User: The target is IstB-like ATP-binding domain-containing protein, from Coriobacteriales.
Target sequence: MGRAEVVLLISKTGCGKSFLCQALGNAACSKLIPTRYLRLADVFDRLNRSRAFDAASYYSFIDDLKSVQLLILDDFLTTPIATQNAVDLFEILEGCNEKVATLIASQLEPHEWYLWIEGESMADSILGRVASAARRYDLDGPDMRRYFAKDMPEL
Starting binder, a nanobody: QVQLVETGGGLVQTGGSLRLSCKASGRTDGIYSMGWFRQAPGKERDFVAKIRVVFGTTTYADSVKGRFTISRDNASNMVYLLMNNLKPEDTAVYYCAARVVYQGPSGGTYFEDYWGQGTQVTVSS

In silico complex, binder last:
């Protein structure tokens, strides 16, 4: 059992990104690996509503995200996030560091995420956590398009 | 590359107003922030105001708060500096600046700053 890794799936066209995320999630579940799939915007919506009810609801959701072996965050940073949600994101990534394997899927390059995070310091912290730890796969290459056009071989 | 062109400078009397404009062109999709700096003769270039492009957050030097307003037209990549209640000490060459984000070689992030050629503002007593 190696250390929990961060994997980046980048597709500027969006081709196959969500399909691959869902296929990986299904494969993990068929192997009884505790897995959570969420779109990042939905994570923030849930956190914002939980915070409005009480602190216990907020921390319970955060703990649920850290309780899995694989966390899949789809549509990563494709919309602007305010400082509060940037802090939430950093806390999630920090809490999952070396404990929860994390798959991040986005149509944007990591440097473009800078544009969508309100605070420069928080953007540095988030990118430092992701960029320094991540294995990156680009889904728009010719081989990946031919791969999806044929039956799905093992990854 | 980003190119910046300032307009709107000129001569104005104390207490008067001017509006500076800056047009950004070229590869503008990575602009993180835009702003204004000024340089009086014999002095270093000083910060005046900036605006964070995506969020619209503005920051001002203390010397211009309440008198100057920075704004941006999202559709045209235009940034404006409305300067009210001008004083002789506001006399300077005003420079538009843009900070652009790029991907570094190792997957990190770096910024590149672009500058216009400047426009003269002269406030007479």
């Amino acid at each position: 059992m190696g250390r929990a890794e961060v994997v980046l799936l980048i597709s500027k066209t969006g081709c196959g990104k969500s399909f691959l995320c869902q296929a990986l999630g299904n494969a993990a579940c068929s192997k009884l690996i505790p897995t959570r799939y969420l779109r990042l915007a939905d994570v923030f919506d849930r956190l914002n509503r939980s915070r409005a009810f009480d602190a216990a609801s907020y921390y319970s959701f955060i703990d649920d995200l850290k309780s899995v072996q694989l966390l899949i965050l789809d549509d990563f940073l494709t919309t602007p996030i305010a400082t509060q949600n940037a802090v939430d994101l950093f806390e999630i990534l920090e809490g999952c560091n070396e404990k929860v394997a994390t798959l991040i899927a986005s149509q944007l390059e990591p440097h473009e995420w800078y544009l969508w995070i309100e605070g420069e310091s928080m953007a540095d912290s988030i990118l430092g956590r992701v960029a320094s730890a991540a294995r990156r796969y680009d889904l728009d290459g010719p081989d990946m398009r031919r791969y999806f056009a044929k039956d799905m071989p093992e990854l | 590359q980003v190119q910046l062109v300032e307009t709107g400078g000129g001569l104005v009397q104390t207490g008067g107003s001017l509006r500076l404009s800056c047009k950004a062109s070229g590869r503008t999709d990575g602009i993180y922030s835009m702003g204004w700096f000024r340089q009086a003769p014999g002095k270093e270039r000083d910060f005046v105001a900036k605006i964070r492009v995506v969020f619209g957050t503005t920051t001002y030097a203390d010397s211009v708060k309440g008198r100057f307003t920075i704004s941006r037209d999202n559709a045209s990549n235009m940034v404006y500096l409305l300067m009210n209640n001008l004083k002789p000490e506001d006399t300077a060459v005003y420079y538009c600046a843009a900070r652009v984000v790029y991907q570094g070689p190792s997957g990190g992030t770096y910024f590149e700053d672009y500058w216009g050629q400047g426009t003269q503002v002269t406030v007479s007593s």
Every structure and every outcome discussed here is computed; no binding has been measured.

User: The first trial is V54->I + F111->Y, made on the starting binder. True or false: with both swaps, the binder is predicted to bind the target less well than the parent?

Advisor: True, and by a wide margin in the predictions. Counting residues straight along the chain, the binder's V54 sits in CDR2 and lies against the target's P80, L115 and W116. Its F111, in CDR3, rests on the target's Y114 and E120. With both swaps the model finds no dependable placement, so there are no new contacts to compare. Tyrosine does bring a polar hydroxyl to a spot where a plain ring sat, which may not suit it, but the pair can't be split. The starting binder remains the parent.

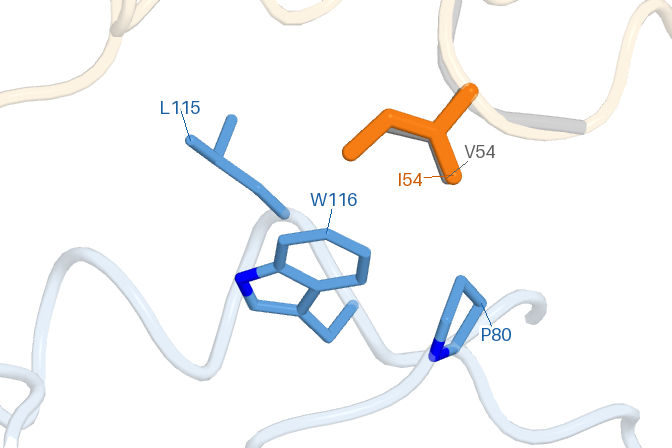
Close-up of V54->I beside the target's P80, L115 and W116, with the old side chain in gray, the new one in orange and the target in blue. In every panel, a dashed line is a polar contact in that particular model; the text goes by what most predictions agree on, which may be fewer bonds.

User: Next is F55->L + Y102->W. Before I put it on the order sheet, tell me: is it predicted to hurt binding?

Advisor: Yes, the predicted binding suffers badly. F55, in CDR2, is in the thick of the interface, touching the target's P80, I81, W116, I117 and E118. Y102, in CDR3, only comes near the target's H111. The variant again gets no trustworthy pose. Leucine is greasy but smaller than phenylalanine and has no aromatic ring, so it may fill this site poorly. That is an inference, since Y102->W came along with it. The parent is unchanged.

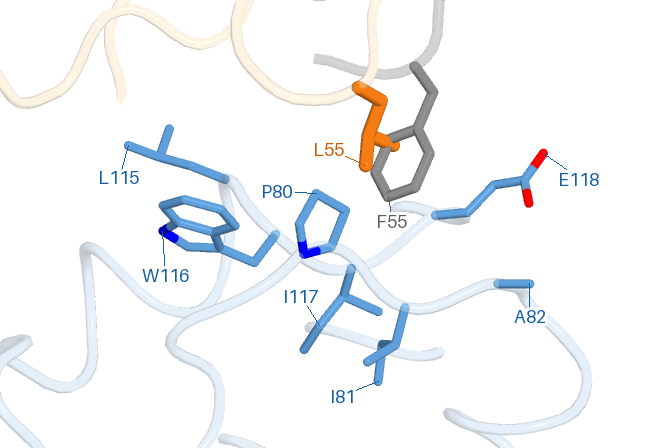
Close-up of F55->L, with the target's P80, I81, A82, L115, W116, I117 and E118.

User: Now a swap on its own at that position, F55->R. Does it enhance the predicted binding?

Advisor: No, it reduces it, and the predicted drop is large. Nothing else changes here, so the result belongs to this swap. The phenylalanine's neighbors on the target are mostly greasy: P80, I81, W116 and I117. Arginine puts a positive charge among them, which probably costs more than the nearby acidic E118 can repay. The model can't place this variant with confidence either. The starting binder is still the parent.

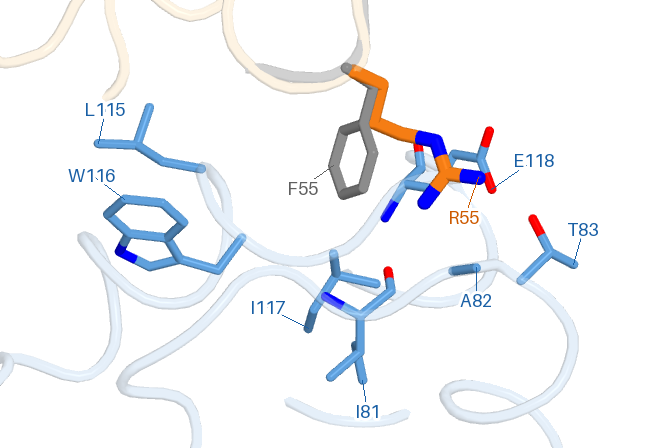
Close-up of F55->R, laid onto the earlier design's pose, with the target's I81, A82, T83, L115, W116, I117 and E118.

User: Take R52->V + Q103->T. Is it likely to gain or lose affinity for the target?

Advisor: Likely to lose affinity, and heavily, according to the predictions. In the parent, R52 in CDR2 hydrogen-bonds to the target's backbone at Y114, L115 and I117. Q103 in CDR3 hydrogen-bonds to the target's H111 and lies against it. Valine can't make hydrogen bonds with its side chain, whereas threonine can, so R52->V looks the more costly half. With no reliable pose for the variant, that stays a suspicion. The parent stands.

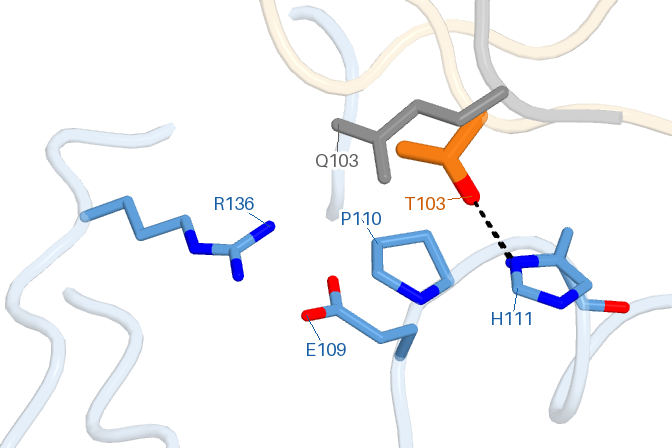
Close-up of Q103->T from this paired trial, with the target's E109, P110, H111 and R136.

User: Then try Q103->T alone. True or false: the binder is now predicted to bind less well than the parent?

Advisor: False; it is predicted to bind better, and plainly so. T103 keeps a hydrogen bond to the side chain of the target's H111, adds one to that residue's backbone, and also sits against P110. Elsewhere, the binder's T57 now hydrogen-bonds to the target's E118, and T109 reaches P110 and H111, while F55 loses touch with I81. A likely reason is that threonine is compact enough to sit close yet still polar. This result also shifts suspicion for the previous trial further toward R52->V. The binder with T103 becomes the parent.

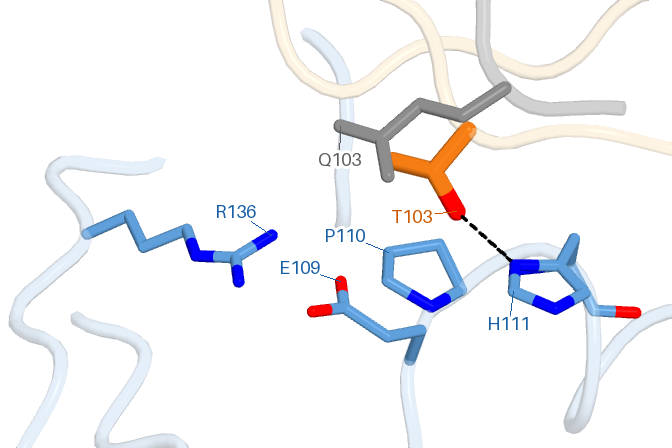
Close-up of Q103->T as a single swap, with the target's E109, P110, H111 and R136.

User: On that new parent, Y32->R + T109->S. Before it goes on the order sheet: is it expected to hurt binding?

Advisor: Yes, severely, in the model's view. Y32, in CDR1, lies against the target's Y114 and L115. T109, in CDR3, touches the target's P110, H111 and Y114. The variant yields no pose worth trusting. Arginine trades an aromatic ring for a charged chain beside a ring and a leucine, and serine is slightly smaller than threonine. The first change looks the harsher, though nothing here separates them. The parent with T103 stays.

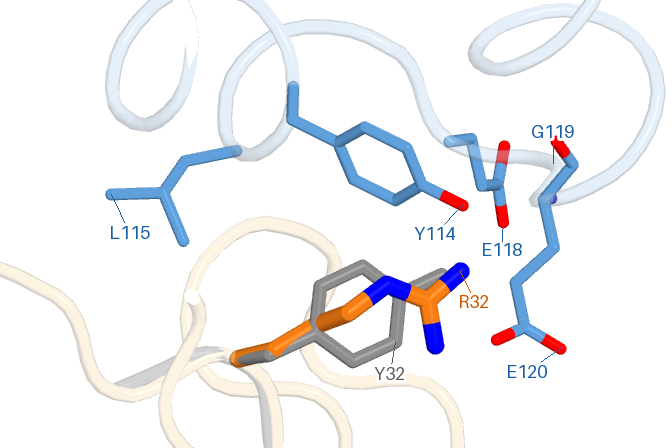
Close-up of Y32->R, laid onto the earlier design's pose, with the target's Y114, L115, E118, G119 and E120.

User: What about F55->Y + T109->R? Does the variant enhance the predicted binding?

Advisor: No, it reduces it by a large amount. F55 still covers the target's P80, W116, I117 and E118, and T109 still touches P110, H111 and Y114. Tyrosine keeps the ring at 55 but adds a polar hydroxyl; arginine at 109 is long and charged where a small side chain was nestled. Either could be at fault, and without a dependable pose the contacts can't decide. No change of parent.

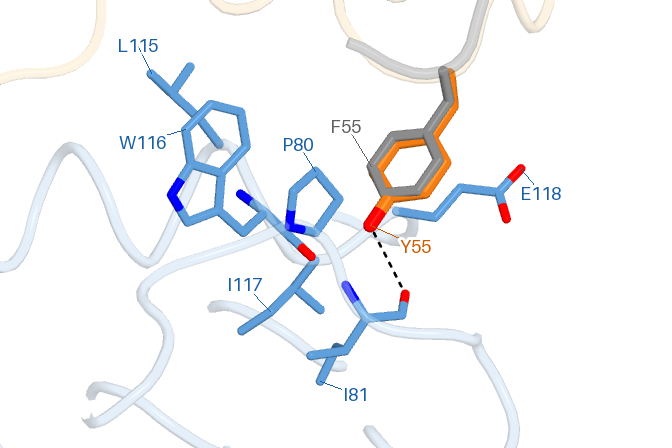
Close-up of F55->Y, with the target's P80, I81, L115, W116, I117 and E118.

User: Two more CDR3 swaps: V101->P + T109->I. Likely to gain or lose affinity?

Advisor: Likely to gain affinity; the predicted improvement is plain. I109 keeps the threonine's contacts with the target's P110, H111 and Y114 and adds L127. P101 holds on to H111 and L115 but gives up Y114. The whole pose shifts as well: T103 gains a backbone hydrogen bond to the target's H111, and F111 leaves E120. The larger, greasier isoleucine reaching L127 is a reasonable explanation, though the proline may contribute too. Both swaps carry forward in the new parent.

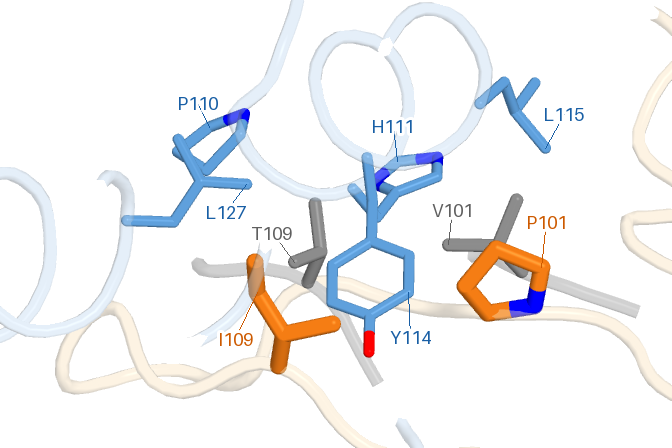
Close-up of V101->P + T109->I, with the old binder laid onto the new pose and the target's P110, H111, Y114, L115 and L127.

User: Now R52->L + F111->L. True or false: this is predicted to weaken binding relative to the parent?

Advisor: False; binding is predicted to improve plainly. That may surprise, because R52 was hydrogen-bonding to the target's backbone at L115, I117 and E118, and L52 merely sits near E118 and G119. L111 keeps its contact with Y114. The pose moves, though, and Y32 now hydrogen-bonds to the target's backbone at I117 and G119, while the binder's R99 forms a salt bridge with the acidic E120. T103 loses its backbone bond to H111 but keeps those from its side chain. The new polar contacts probably repay the lost ones. The binder with L52 and L111 is now the parent.

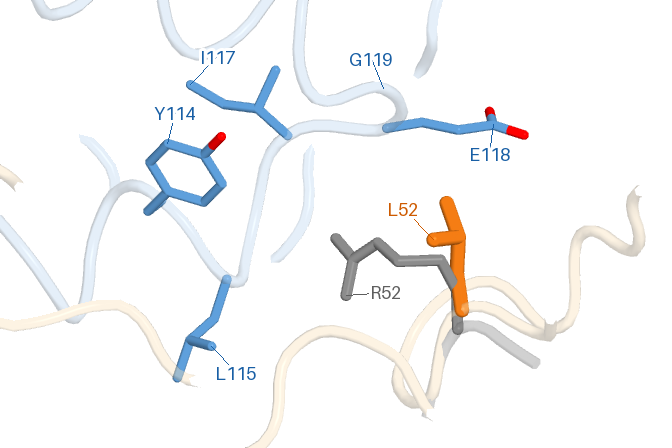
Close-up of R52->L, with the target's Y114, L115, I117, E118 and G119.

User: Next, T57->L + L111->S. Is this pair expected to hurt binding?

Advisor: Yes, by a large predicted margin. T57, in CDR2, hydrogen-bonds to the target's E118, and L111 lies against Y114. Leucine can't make that hydrogen bond, and serine is too small and polar to replace a greasy contact well. Each swap thus removes something the parent uses, but they were tried only together, and the model offers no firm pose. The parent is kept.

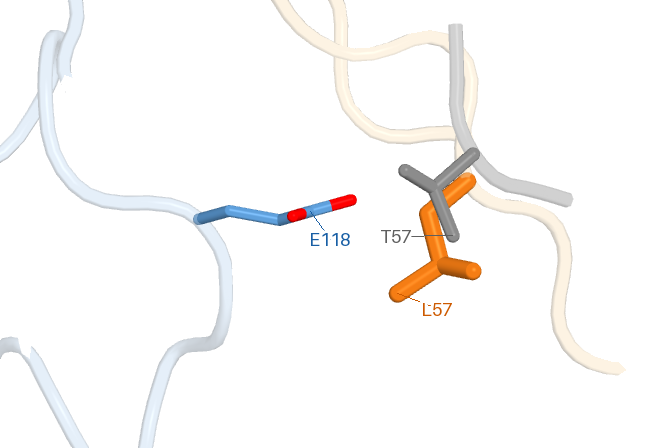
Close-up of T57->L, with the target's E118.

User: In CDR1, G30->F. Does it enhance the predicted binding?

Advisor: No, the predicted binding is about the same. G30 has only a glancing approach to the target's L115. Phenylalanine does find partners, resting on the target's H111 and E112, but the binder's I109 loses its contact with H111. The gain and the loss may roughly cancel. As there is no clear benefit, G30 stays and so does the parent.

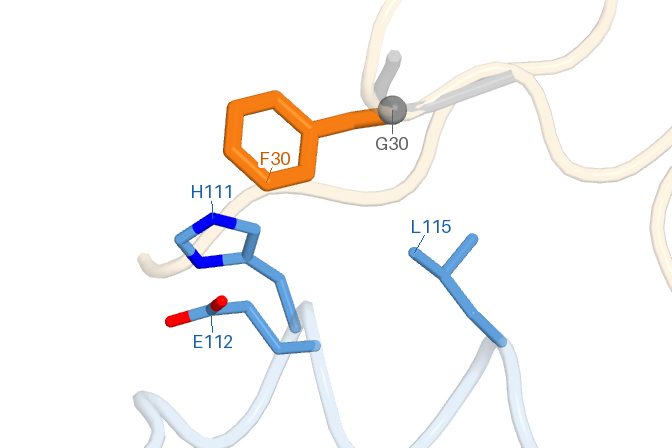
Close-up of G30->F, with the target's H111, E112 and L115.

User: Then T103->Y + I109->P. Likely to gain or lose affinity?

Advisor: Likely to lose a great deal of it, by the predictions. In the parent, T103 hydrogen-bonds to both the backbone and the side chain of the target's H111. Y103 touches P110, H111 and A131 but makes none of those bonds. I109 spans P110, H111, Y114, L127 and A131; P109 keeps only Y114 and L127. V54 and F55 pick up L115 and I81 on the target, evidently not enough. Both swaps give up contacts, so the blame is shared or unknown. The parent remains as it was.

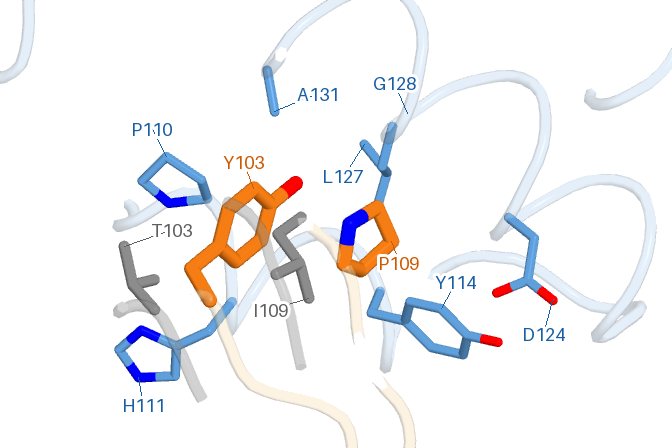
Close-up of T103->Y + I109->P, with the target's P110, H111, Y114, D124, L127, G128 and A131.

User: Two neighbors further along CDR3: G107->N + Y110->I. True or false: the predicted binding falls below the parent's?

Advisor: False; it is predicted to rise, and plainly. G107 only skirts the target's A131 and S132. N107 lies against L8 and hydrogen-bonds to R136, a partner glycine has no side chain to engage. Residue 110 has no steady contact with the target before or after, so its share in the gain can't be read from the interface. T103 also regains P110, while I109 lets go of A131. Asparagine's new reach is the likeliest reason. Both swaps enter the parent.

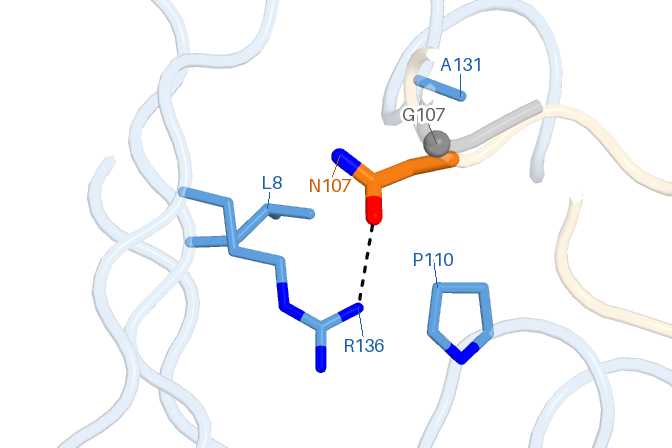
Close-up of G107->N, with the target's L8, P110, A131 and R136.

User: On that parent, F55->T + S106->R. Should I expect it to hurt binding?

Advisor: Yes, a large loss is predicted. F55 covers the target's P80, W116, I117 and E118; T55 is left with only a loose approach to E118. S106 was never more than close to A131, and R106 gains no firm contact either. Threonine is probably too small to cover the greasy patch, which makes position 55 the stronger suspect, though S106->R isn't cleared. The parent holds.

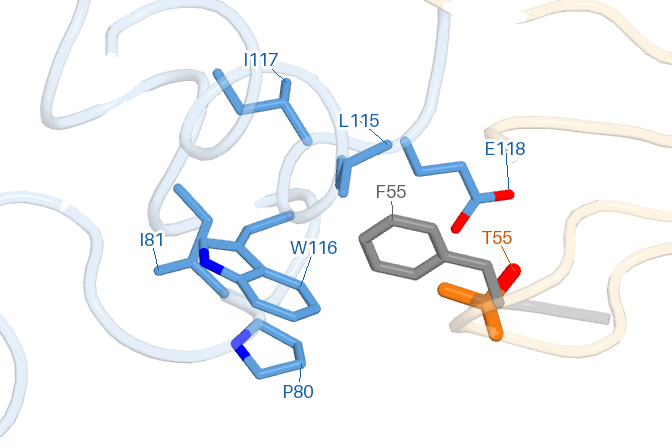
Close-up of F55->T, with the target's P80, I81, L115, W116, I117 and E118.

User: What about T103->I + L111->I? Does the variant enhance the predicted binding?

Advisor: No, it reduces it strongly. I103 still touches the target's P110 and H111, but the hydrogen bonds to H111 are gone, as isoleucine's side chain can't form them. I111 keeps its contact with Y114. P101 also loses H111, and N107 loses its bond to R136. There are gains: Y32 bonds to the backbone of the target's E120, K50 forms a salt bridge with E120, and F55 touches I81. They don't make up for it. Losing threonine's polar group is the likelier cause, not a proven one. The parent is unchanged.

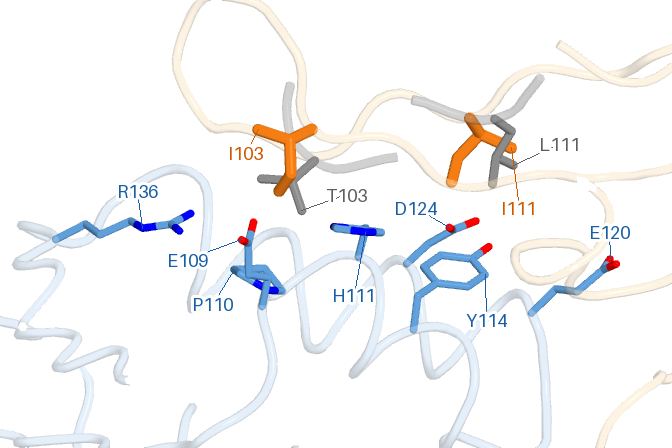
Close-up of T103->I + L111->I, with the target's E109, P110, H111, Y114, E120, D124 and R136.

User: Now methionine twice: F55->M + I109->M. Gain or loss of affinity?

Advisor: A loss, and a large one in the predictions. M109 keeps all of the isoleucine's partners on the target: P110, H111, Y114 and L127. M55 keeps only P80, dropping W116, I117 and E118, although T57 now leans on E118. The visible damage is therefore at 55, where a flexible chain seems a poor stand-in for a ring. M109 may still carry a cost the contacts don't show. The parent stays.

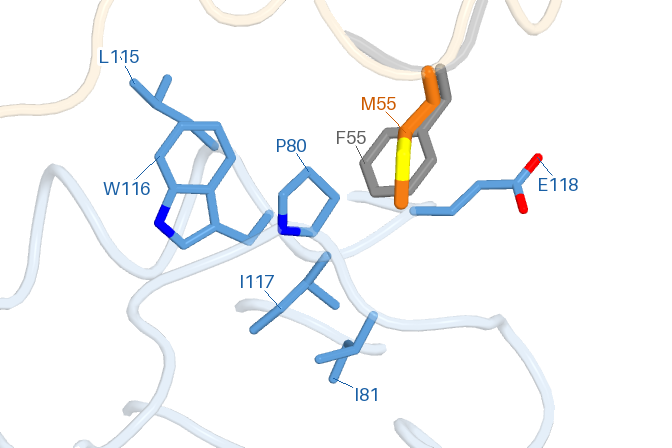
Close-up of F55->M, with the target's P80, I81, L115, W116, I117 and E118.

User: And D29->G, in CDR1. True or false: it is predicted to bind less well than the parent?

Advisor: False; it is predicted to bind about equally well. Both D29 and G29 come only loosely near the target's L115, and no other contact changes. A residue with so little to do at the interface can probably be swapped at little cost. With no gain to justify it, D29 is kept.

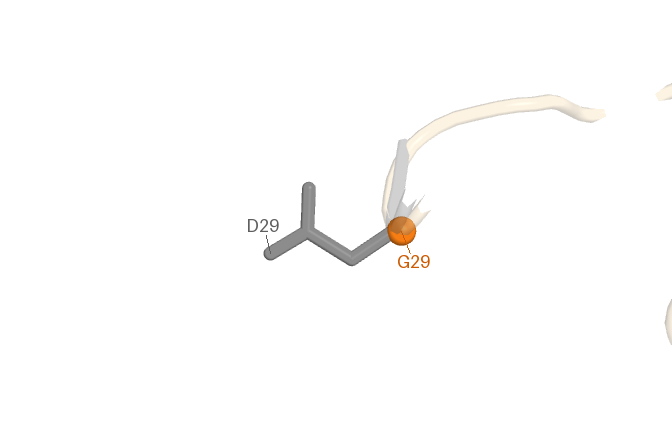
Close-up of D29->G, where no target residue is close enough to be drawn.

User: So which binder comes out best?

Advisor: The parent that took in G107->N + Y110->I. It also carries R52->L, V101->P, Q103->T, T109->I and F111->L, and is predicted to bind far better than the starting binder.
Final binder: QVQLVETGGGLVQTGGSLRLSCKASGRTDGIYSMGWFRQAPGKERDFVAKILVVFGTTTYADSVKGRFTISRDNASNMVYLLMNNLKPEDTAVYYCAARVPYTGPSNGIILEDYWGQGTQVTVSS

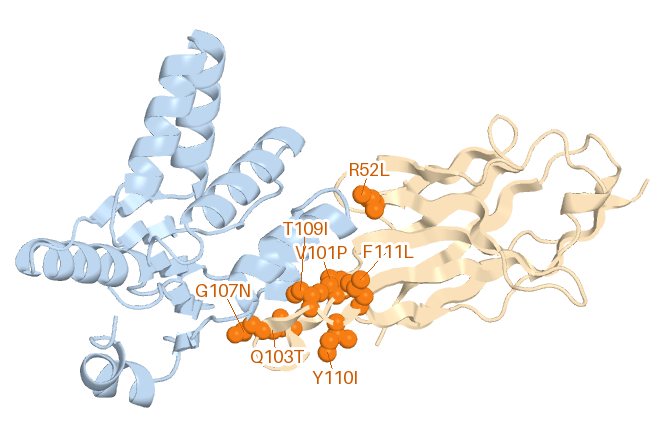
The whole final complex, with the target in pale blue, the binder in pale orange and the side chains that differ from the start as orange spheres.

User: What does this target want from a binder, then?

Advisor: The predictions favor a large aromatic at 55, over the target's P80, W116 and I117. Phenylalanine is the best seen: arginine fails there alone, and leucine, tyrosine, threonine and methionine all sit in losing pairs.

At 103 they favor a small side chain that hydrogen-bonds to the target's H111. Threonine beats glutamine in a clean comparison, while tyrosine and isoleucine appear only in losing pairs. At 109, a greasy, branched isoleucine suits P110, H111, Y114 and L127; arginine, serine, proline and methionine all come with losses, each alongside another swap.

Other preferences are less certain. Leucine at 111 suits Y114, and asparagine at 107 can engage R136. Y32 and T57 are worth keeping for their hydrogen bonds, and R99 for its salt bridge with E120, though R99 was never varied. Position 52 tolerates leucine in the later pose, so its arginine isn't indispensable. Positions 29 and 30 matter little.

What to avoid is charge on the greasy patch under 55, and trading away the polar group at 103 for extra bulk or grease.